Mutating a minibinder against a DUF3127 protein

The target is a DUF3127 domain-containing protein from Phocaeicola vulgatus.

Target sequence: MIVEATGKVMQVLSKIEGVSAKTGKAWEKYTYLIEQSGMRPTSLVVSVFNYGEHVGELLNMGDTVIMSLRIEAHFVKDGQKWYNEVTAFNIVSFR

Starting binder sequence: MSFEELIEQLLKAAGGGDEDAFRRAAKAFEKFAEKNGFSISSNDDDDDDDDDEVAYSRARLLLIFARYLLRELQSQ

Co-folded model of the target and the binder:
């Protein structure tokens, strides 16, 4: 599922890194807490994959973001659980 | 062409139902925004580059950004 969303970067939650077995490319995955303001503020945990020349790119706390989001379920063998993962693949950021 | 003119073209194309006009207007707006120092990034894997749904999402994202900028320009 693909949707667009806006929000503010409230926290950098985590970073993991690895190498894709499919492509051989190094990657980083940053995970952020994004808050959408309104009458009832809501929060979303959003991951961003950085590859190759984009490795090291970081959203900053307080940035306003406009994002293209992919929402997909993934099975994590370590915990034997299904998770919905939200991944941003297009981002406009500004202060 | 000004940011305001490009935004108006994008909004008009988005309302017109012409898919190609909308995508062209969004691409023109994107180029102008980058030239004026806005950071617009794409972190897609190569596997998704040809997906029409992905391309439409980028155009919709730019439309949201254009609406934001228009409000900001009009607030002063």
């Amino acid at each position: 599922m693909i949707v667009e969303a806006t929000g503010k970067v409230m926290q950098v939650l985590s970073k993991i890194e690895g190498v894709s077995a499919k492509t051989g490319k190094a990657w980083e995955k940053y995970t952020y807490l994004i808050e959408q303001s309104g009458m009832r503020p809501t929060s979303l945990v959003v991951s961003v994959f950085n590859y190759g020349e984009h490795v090291g790119e970081l959203l900053n706390m307080g940035d306003t973001v406009i994002m293209s989001l992919r929402i997909e379920a993934h099975f994590v063998k370590d915990g034997q659980k299904w998770y919905n993962e939200v991944t941003a693949f297009n981002i406009v950021s500004f202060r | 062409m000004s940011f305001e003119e490009l935004i108006e073209q994008l909004l008009k194309a988005a309302g017109g139902g012409d898919e190609d006009a909308f995508r062209r207007a969004a691409k023109a707006f994107e180029k102008f925004a980058e030239k004026n120092g806005f950071s617009i990034s794409s972190n897609d894997d190569d596997d998704d580059d040809d997906d029409d749904e992905v391309a439409y999402s980028r155009a919709r994202l730019l439309l949201i950004f254009a609406r934001y900028l228009l409000r900001e320009l009009q607030s002063q």

Every verdict on binding comes from a predicted interface score, and the structures too are computed rather than measured.

Trial 1. The binder's loop takes D to R at position 45, and the result is superior to the starting design by the score. D45 only grazes target Y51, whereas R45 forms a salt bridge with target E72 and lies against target R70. The new charge pair probably outweighs the cost of bringing two arginines together and the loss of binder E53's contact with target I2. This design becomes the parent, on which further mutations are made.

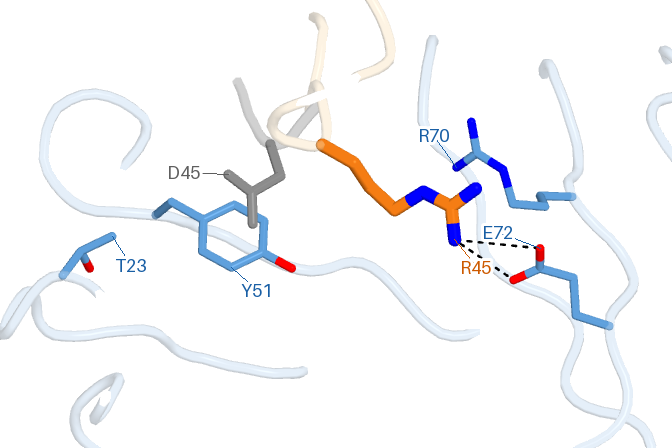
D to R at position 45, with the old side chain gray, the new one orange, and target Y51, R70 and E72 blue. In every panel, a dashed line is a polar contact in that particular model; the text follows the consensus of the predictions, so the two can differ.

Trial 2. N to Q at position 43, in the loop, comes with R to N at position 58, in helix 3. By the score, the pair is far inferior to the parent. N43 had hydrogen bonds to the backbones of target F49 and F89, and R58 had one to target N90. The mutant cannot be placed reliably on the target, so there are no new contacts to interpret, and the parent stays.

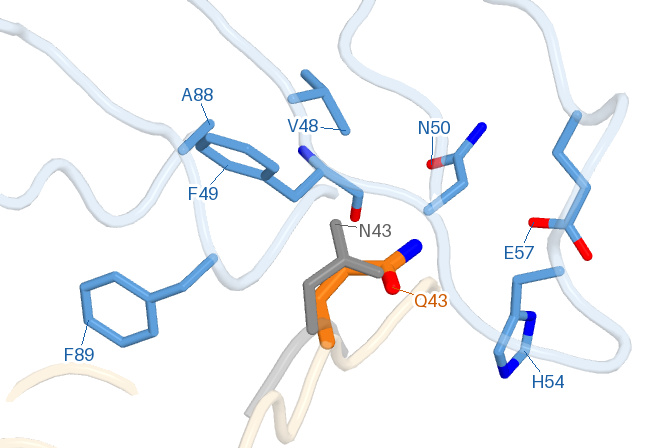
N to Q at position 43, shown with target F49, N50, H54 and F89.

Trial 3. Two loop mutations, N to D at position 43 and D to S at position 48, prove inferior by the score and are dropped. D43 keeps the backbone pairing with target F89 but loses the hydrogen bond to target F49, plausibly because aspartate lacks asparagine's side-chain donor. S48 gives up the salt bridge to target R70, and binder R45 loses its bridge to target E72. Either mutation could be responsible.

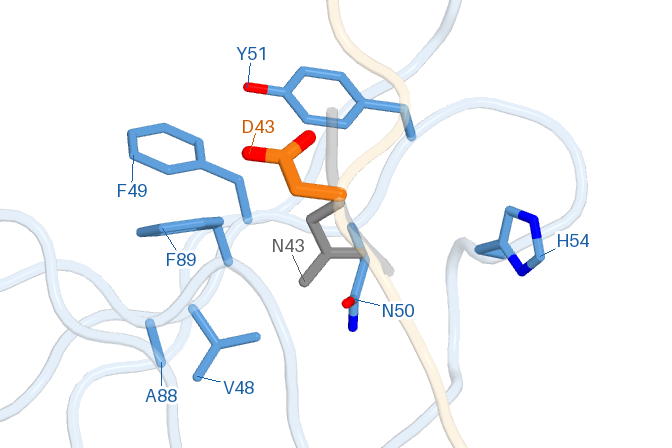
N to D at position 43, with target F49, N50, Y51 and F89.

Trial 4. Changing L to I at position 61, in helix 3, leaves the score about level. Isoleucine keeps leucine's contacts with target I66, M67, S68 and N90 and adds E4 and I91, while binder S41 loses one hydrogen bond to target I91. The site appears to accept either of these equally sized hydrophobic side chains. The parent keeps L61.

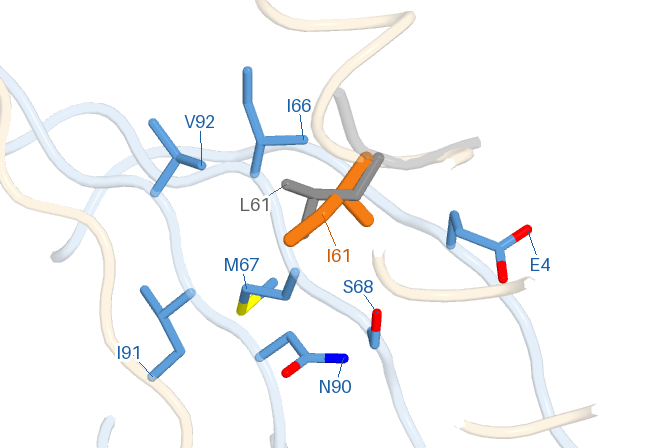
L to I at position 61, among target E4, I66, M67, S68 and N90.

Trial 5. This trial combines S to Q at position 41, in the loop, with F to Y at position 65, in helix 3, and is superior by the score. Q41 preserves the backbone pairing with target I91, and its longer side chain rests on that residue and hydrogen-bonds to target N50. Y65 covers target I66, V92 and F94 just as F65 did. Binder F38 and I40 gain packing, while R58 and L61 lose some. Neither mutation is tested alone, and both enter the new parent.

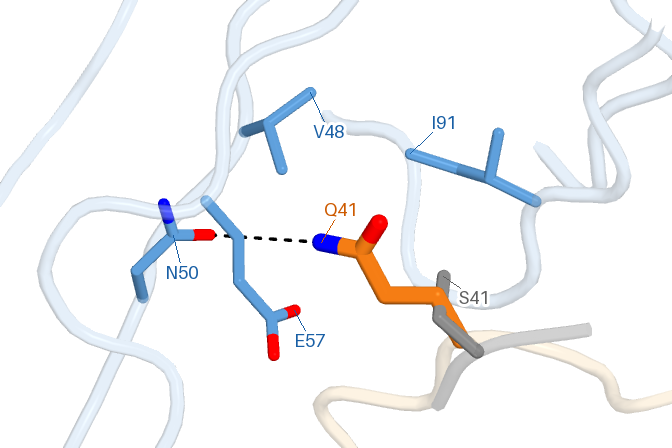
S to Q at position 41, with target V48, N50, E57 and I91.

Trial 6. Three mutations arrive together: N to R at position 43, R to Q at position 58 and L to I at position 61. The score rates the design far inferior, and the parent stands. R43 reaches target N50 and E57 but lacks N43's bonds to the backbones of target F49 and F89. Q58 touches target N90 without R58's hydrogen bond, I61 adds contact with target E4, and binder R45 loses its salt bridge. The new contacts seem a poor trade for the lost ones.

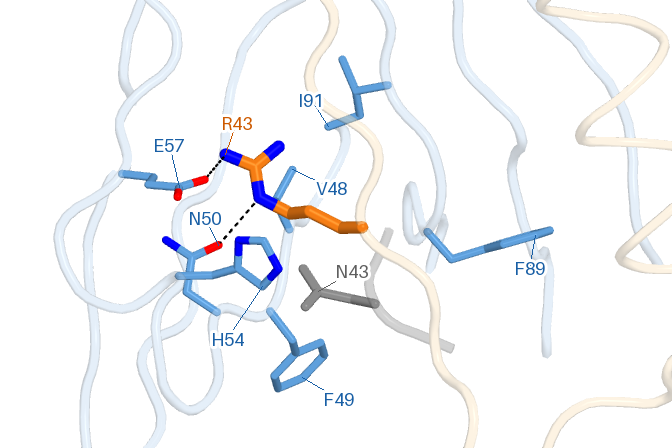
N to R at position 43, with target V48, N50, E57 and F89.

Trial 7. With I to V at position 40 in the loop, plus V to S at position 54 and Y to R at position 68 in helix 3, the design is far inferior by the score and is discarded. In the parent, these residues meet target N90 and V92, F89, and F94, respectively. Stripping hydrophobic surface from all three sites may be too costly, but the prediction yields no trustworthy complex in which to check.

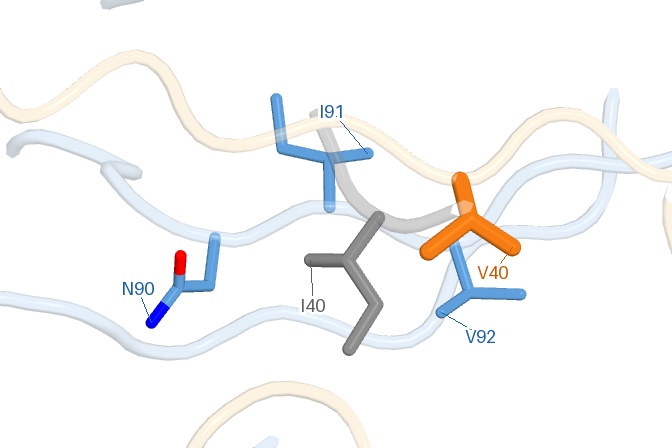
I to V at position 40, beside target N90, I91 and V92.

Trial 8. The mutations are N to R at position 43, D to V at position 49 and L to I at position 61. Together they are superior by the score, and all pass into the parent. This time R43 retains N43's bonds to the backbones of target F49 and F89, adding a hydrogen bond to target N50 and packing against H54. Binder loop position 49 has no lasting target contact before or after, and I61 again adds target E4. Trial 6 shares R43 and I61, so the contrast points to keeping R58, gaining V49, or both.

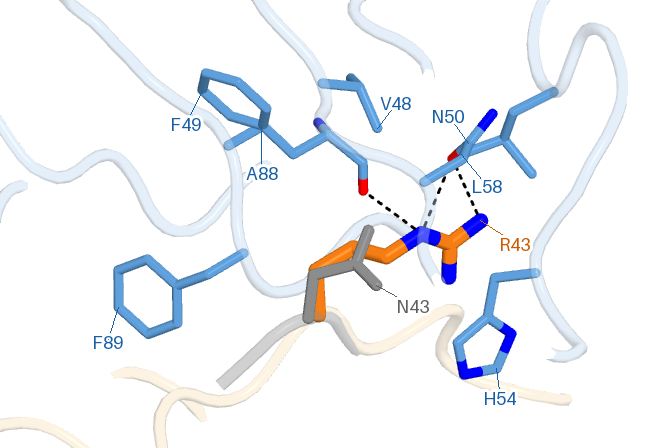
N to R at position 43, with target F49, N50, H54 and F89.

Trial 9. Q to I at position 41, in the loop, is inferior by the score. Both residues pair with the backbone of target I91, and isoleucine also packs against it, so the contacts do not explain the decline. A side chain that branches next to the backbone might suit the loop's shape less well. Q41 stays.

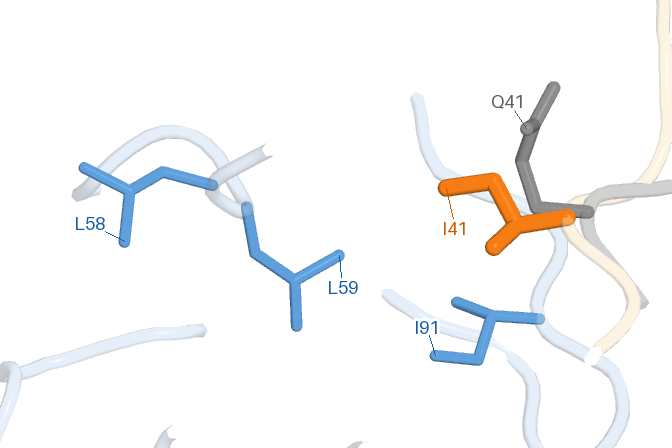
Q to I at position 41, with target L58, L59 and I91.

Trial 10. Mutating S to R at position 39, also in the loop, gives a design inferior by the score. Serine only brushes target I91, and arginine makes similarly faint contact with target H54, E57 and I91. No salt bridge forms to reward the added charge, though the contacts show no clear cause for a loss. The parent is unchanged.

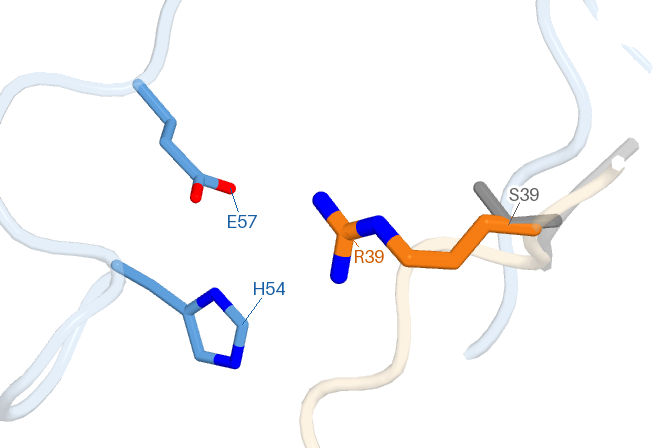
S to R at position 39, with target H54 and E57.

Trial 11. The loop receives R to A at position 43 and D to I at position 44. The outcome is far inferior by the score, and neither is kept. A43 retains only the backbone pairing with target F89, losing R43's contacts with target F49, N50 and H54. Position 44 stays at the fringe of the interface. Removing the arginine side chain is the likelier cause, although this trial does not isolate it.

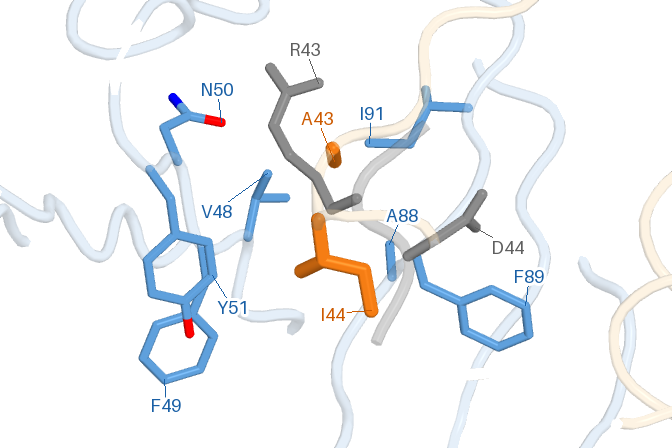
R to A at position 43 and D to I at position 44, with target F49, N50, A88 and F89.

Trial 12. D to N at position 44 roughly ties with the parent by the score. Either loop residue only skims target F89 and N90, which suggests that the negative charge matters little here. The parent retains D44.

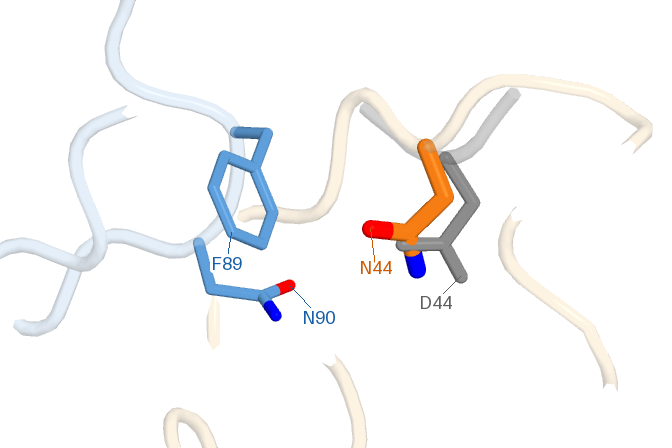
D to N at position 44, near target F89 and N90.

Trial 13. After F to W at position 38, in the loop, the design is inferior by the score. F38 rests on target V92, but tryptophan finds no stable contact with the target. Its larger ring system probably cannot settle in the same place, and F38 remains.

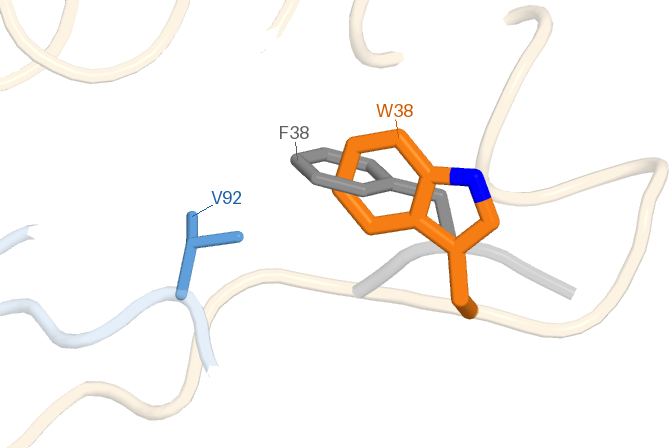
F to W at position 38, with target V92.

Trial 14. Helix 3 takes R to Q at position 58 and Y to R at position 68, a combination far inferior by the score. Q58 again touches target N90 without the hydrogen bond. R68 still meets target F94, but offers a flexible, charged chain where there was an aromatic ring. The binder's loop also gains some contacts and loses others, including F38's with target V92 and R43's bond to target F49. The cost cannot be divided between the mutations, and both are dropped.

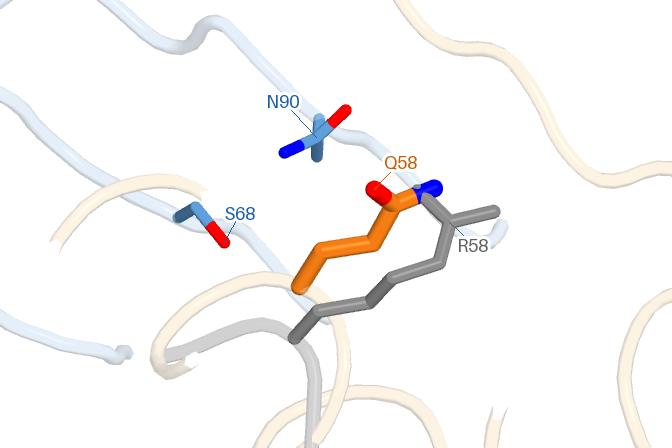
R to Q at position 58, with target S68 and N90.

Trial 15. S to F at position 42, in the loop, is paired with I to W at position 61, in helix 3. By the score this is far inferior, so the parent stays. S42 had a hydrogen bond to target N90, and I61 fitted against target E4, I66, M67 and N90. Large rings may overcrowd this region, but there is no dependable model of the bound mutant to confirm it.

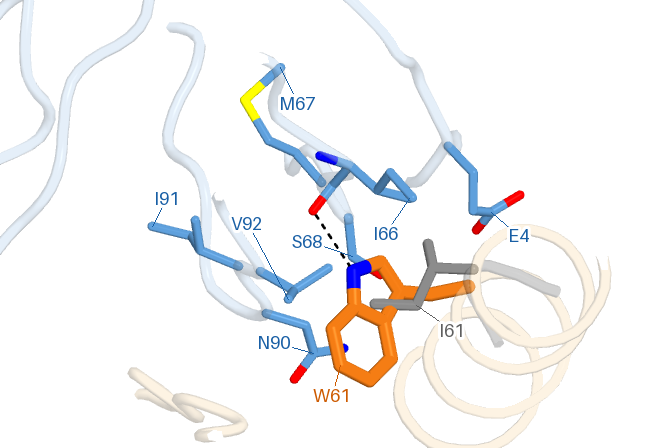
I to W at position 61, among target E4, I66, M67 and N90.

Trial 16. F to Y at position 38 comes out far inferior by the score and is not kept. Like tryptophan, tyrosine loses the loop's contact with target V92. It adds only a hydroxyl, so the site may tolerate neither extra size nor a polar group on the ring. The lost contact does not explain why tyrosine fares worse than tryptophan.

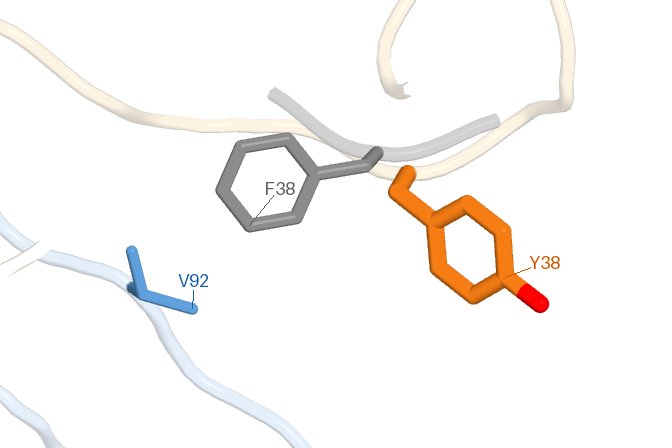
F to Y at position 38, with target V92.

Trial 17. The loop mutation D to N at position 48 is inferior by the score. The salt bridge to target R70 fades to a glancing contact, and binder R45 no longer lies against R70. Because asparagine is close to aspartate in shape, charge is probably what matters here, in contrast to position 44. D48 stays.

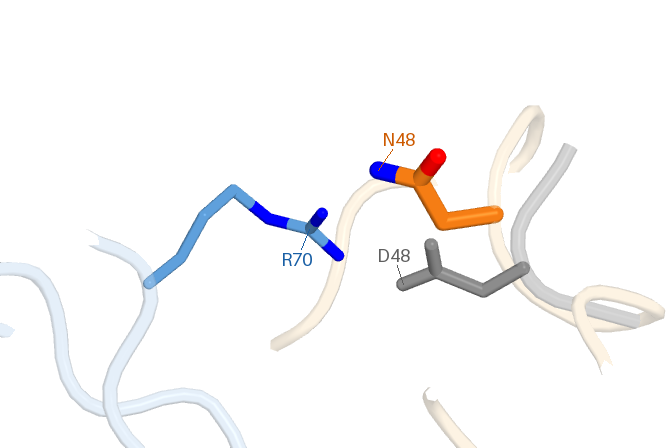
D to N at position 48, with target R70.

Trial 18. Combining R to L at position 43 with I to M at position 61 makes the design far inferior by the score. L43 keeps the backbone pairing with target F89 and touches target V48 and I91, but its side chain cannot hydrogen-bond to F49 or N50. M61 trades target E4 for I91 and V92, while binder F38 and I40 lose packing. Hydrophobic contact may be no substitute for arginine's bonds, though methionine could share the blame. Neither is kept.

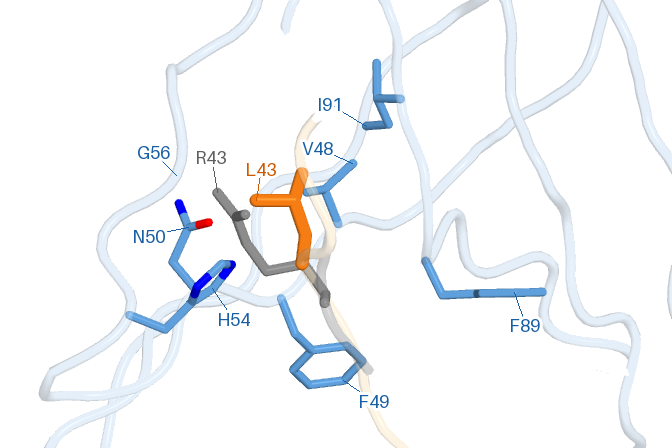
R to L at position 43, with target V48, F49, N50, F89 and I91.

Trial 19. V to A at position 54, in helix 3, is far inferior by the score, and the parent stands. Both residues touch target F89, so no lost contact accounts for the drop. Alanine presumably covers less of the aromatic ring, leaving the same contact with looser packing.

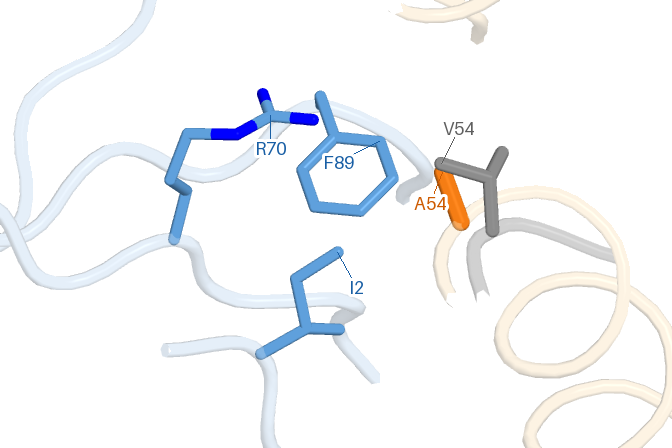
V to A at position 54, with target I2, R70 and F89.

The best design overall is the one from trial 8, which is far superior to the start by the score and has a confidently predicted interface. It carries R45 from trial 1, Q41 and Y65 from trial 5, and R43, V49 and I61 from trial 8.

Final binder sequence: MSFEELIEQLLKAAGGGDEDAFRRAAKAFEKFAEKNGFSIQSRDRDDDVDDDEVAYSRARILLIYARYLLRELQSQ

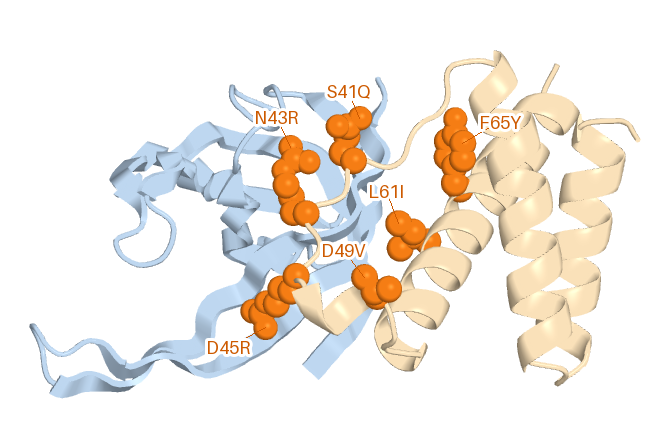
The final complex, with the target pale blue, the binder pale orange and the side chains that differ from the start as orange spheres.

The predictions favor a binder whose loop pairs with the target strand running from F89 to V92, through backbone hydrogen bonds at binder positions 41 and 43. Glutamine is preferred to isoleucine at 41. Arginine at 43 appears useful when it reaches target N50 and H54 while keeping its bonds to the target backbone. Binder R45 and D48 supply opposite charges for target E72 and R70. Binder S42 and R58 hydrogen-bond to target N90, and every design replacing either fares much worse, though always alongside other mutations.

For packing, the predictions favor closely fitted side chains: binder F38 and I40 on target V92, V54 on target F89, leucine or isoleucine at 61 and I64 on target I66, and aromatic rings at 65 and 68 on target F94. Binder S57 and R60 provide polar partners for target E4, but they, like I64, are never varied.

The single mutations argue against enlarging the ring at binder position 38, placing arginine at 39, neutralizing 48 or shrinking 54. With less certainty, the combined mutations argue against nonpolar residues at 43, bulky rings at 42 and 61, shorter side chains at 58 and arginine at 68.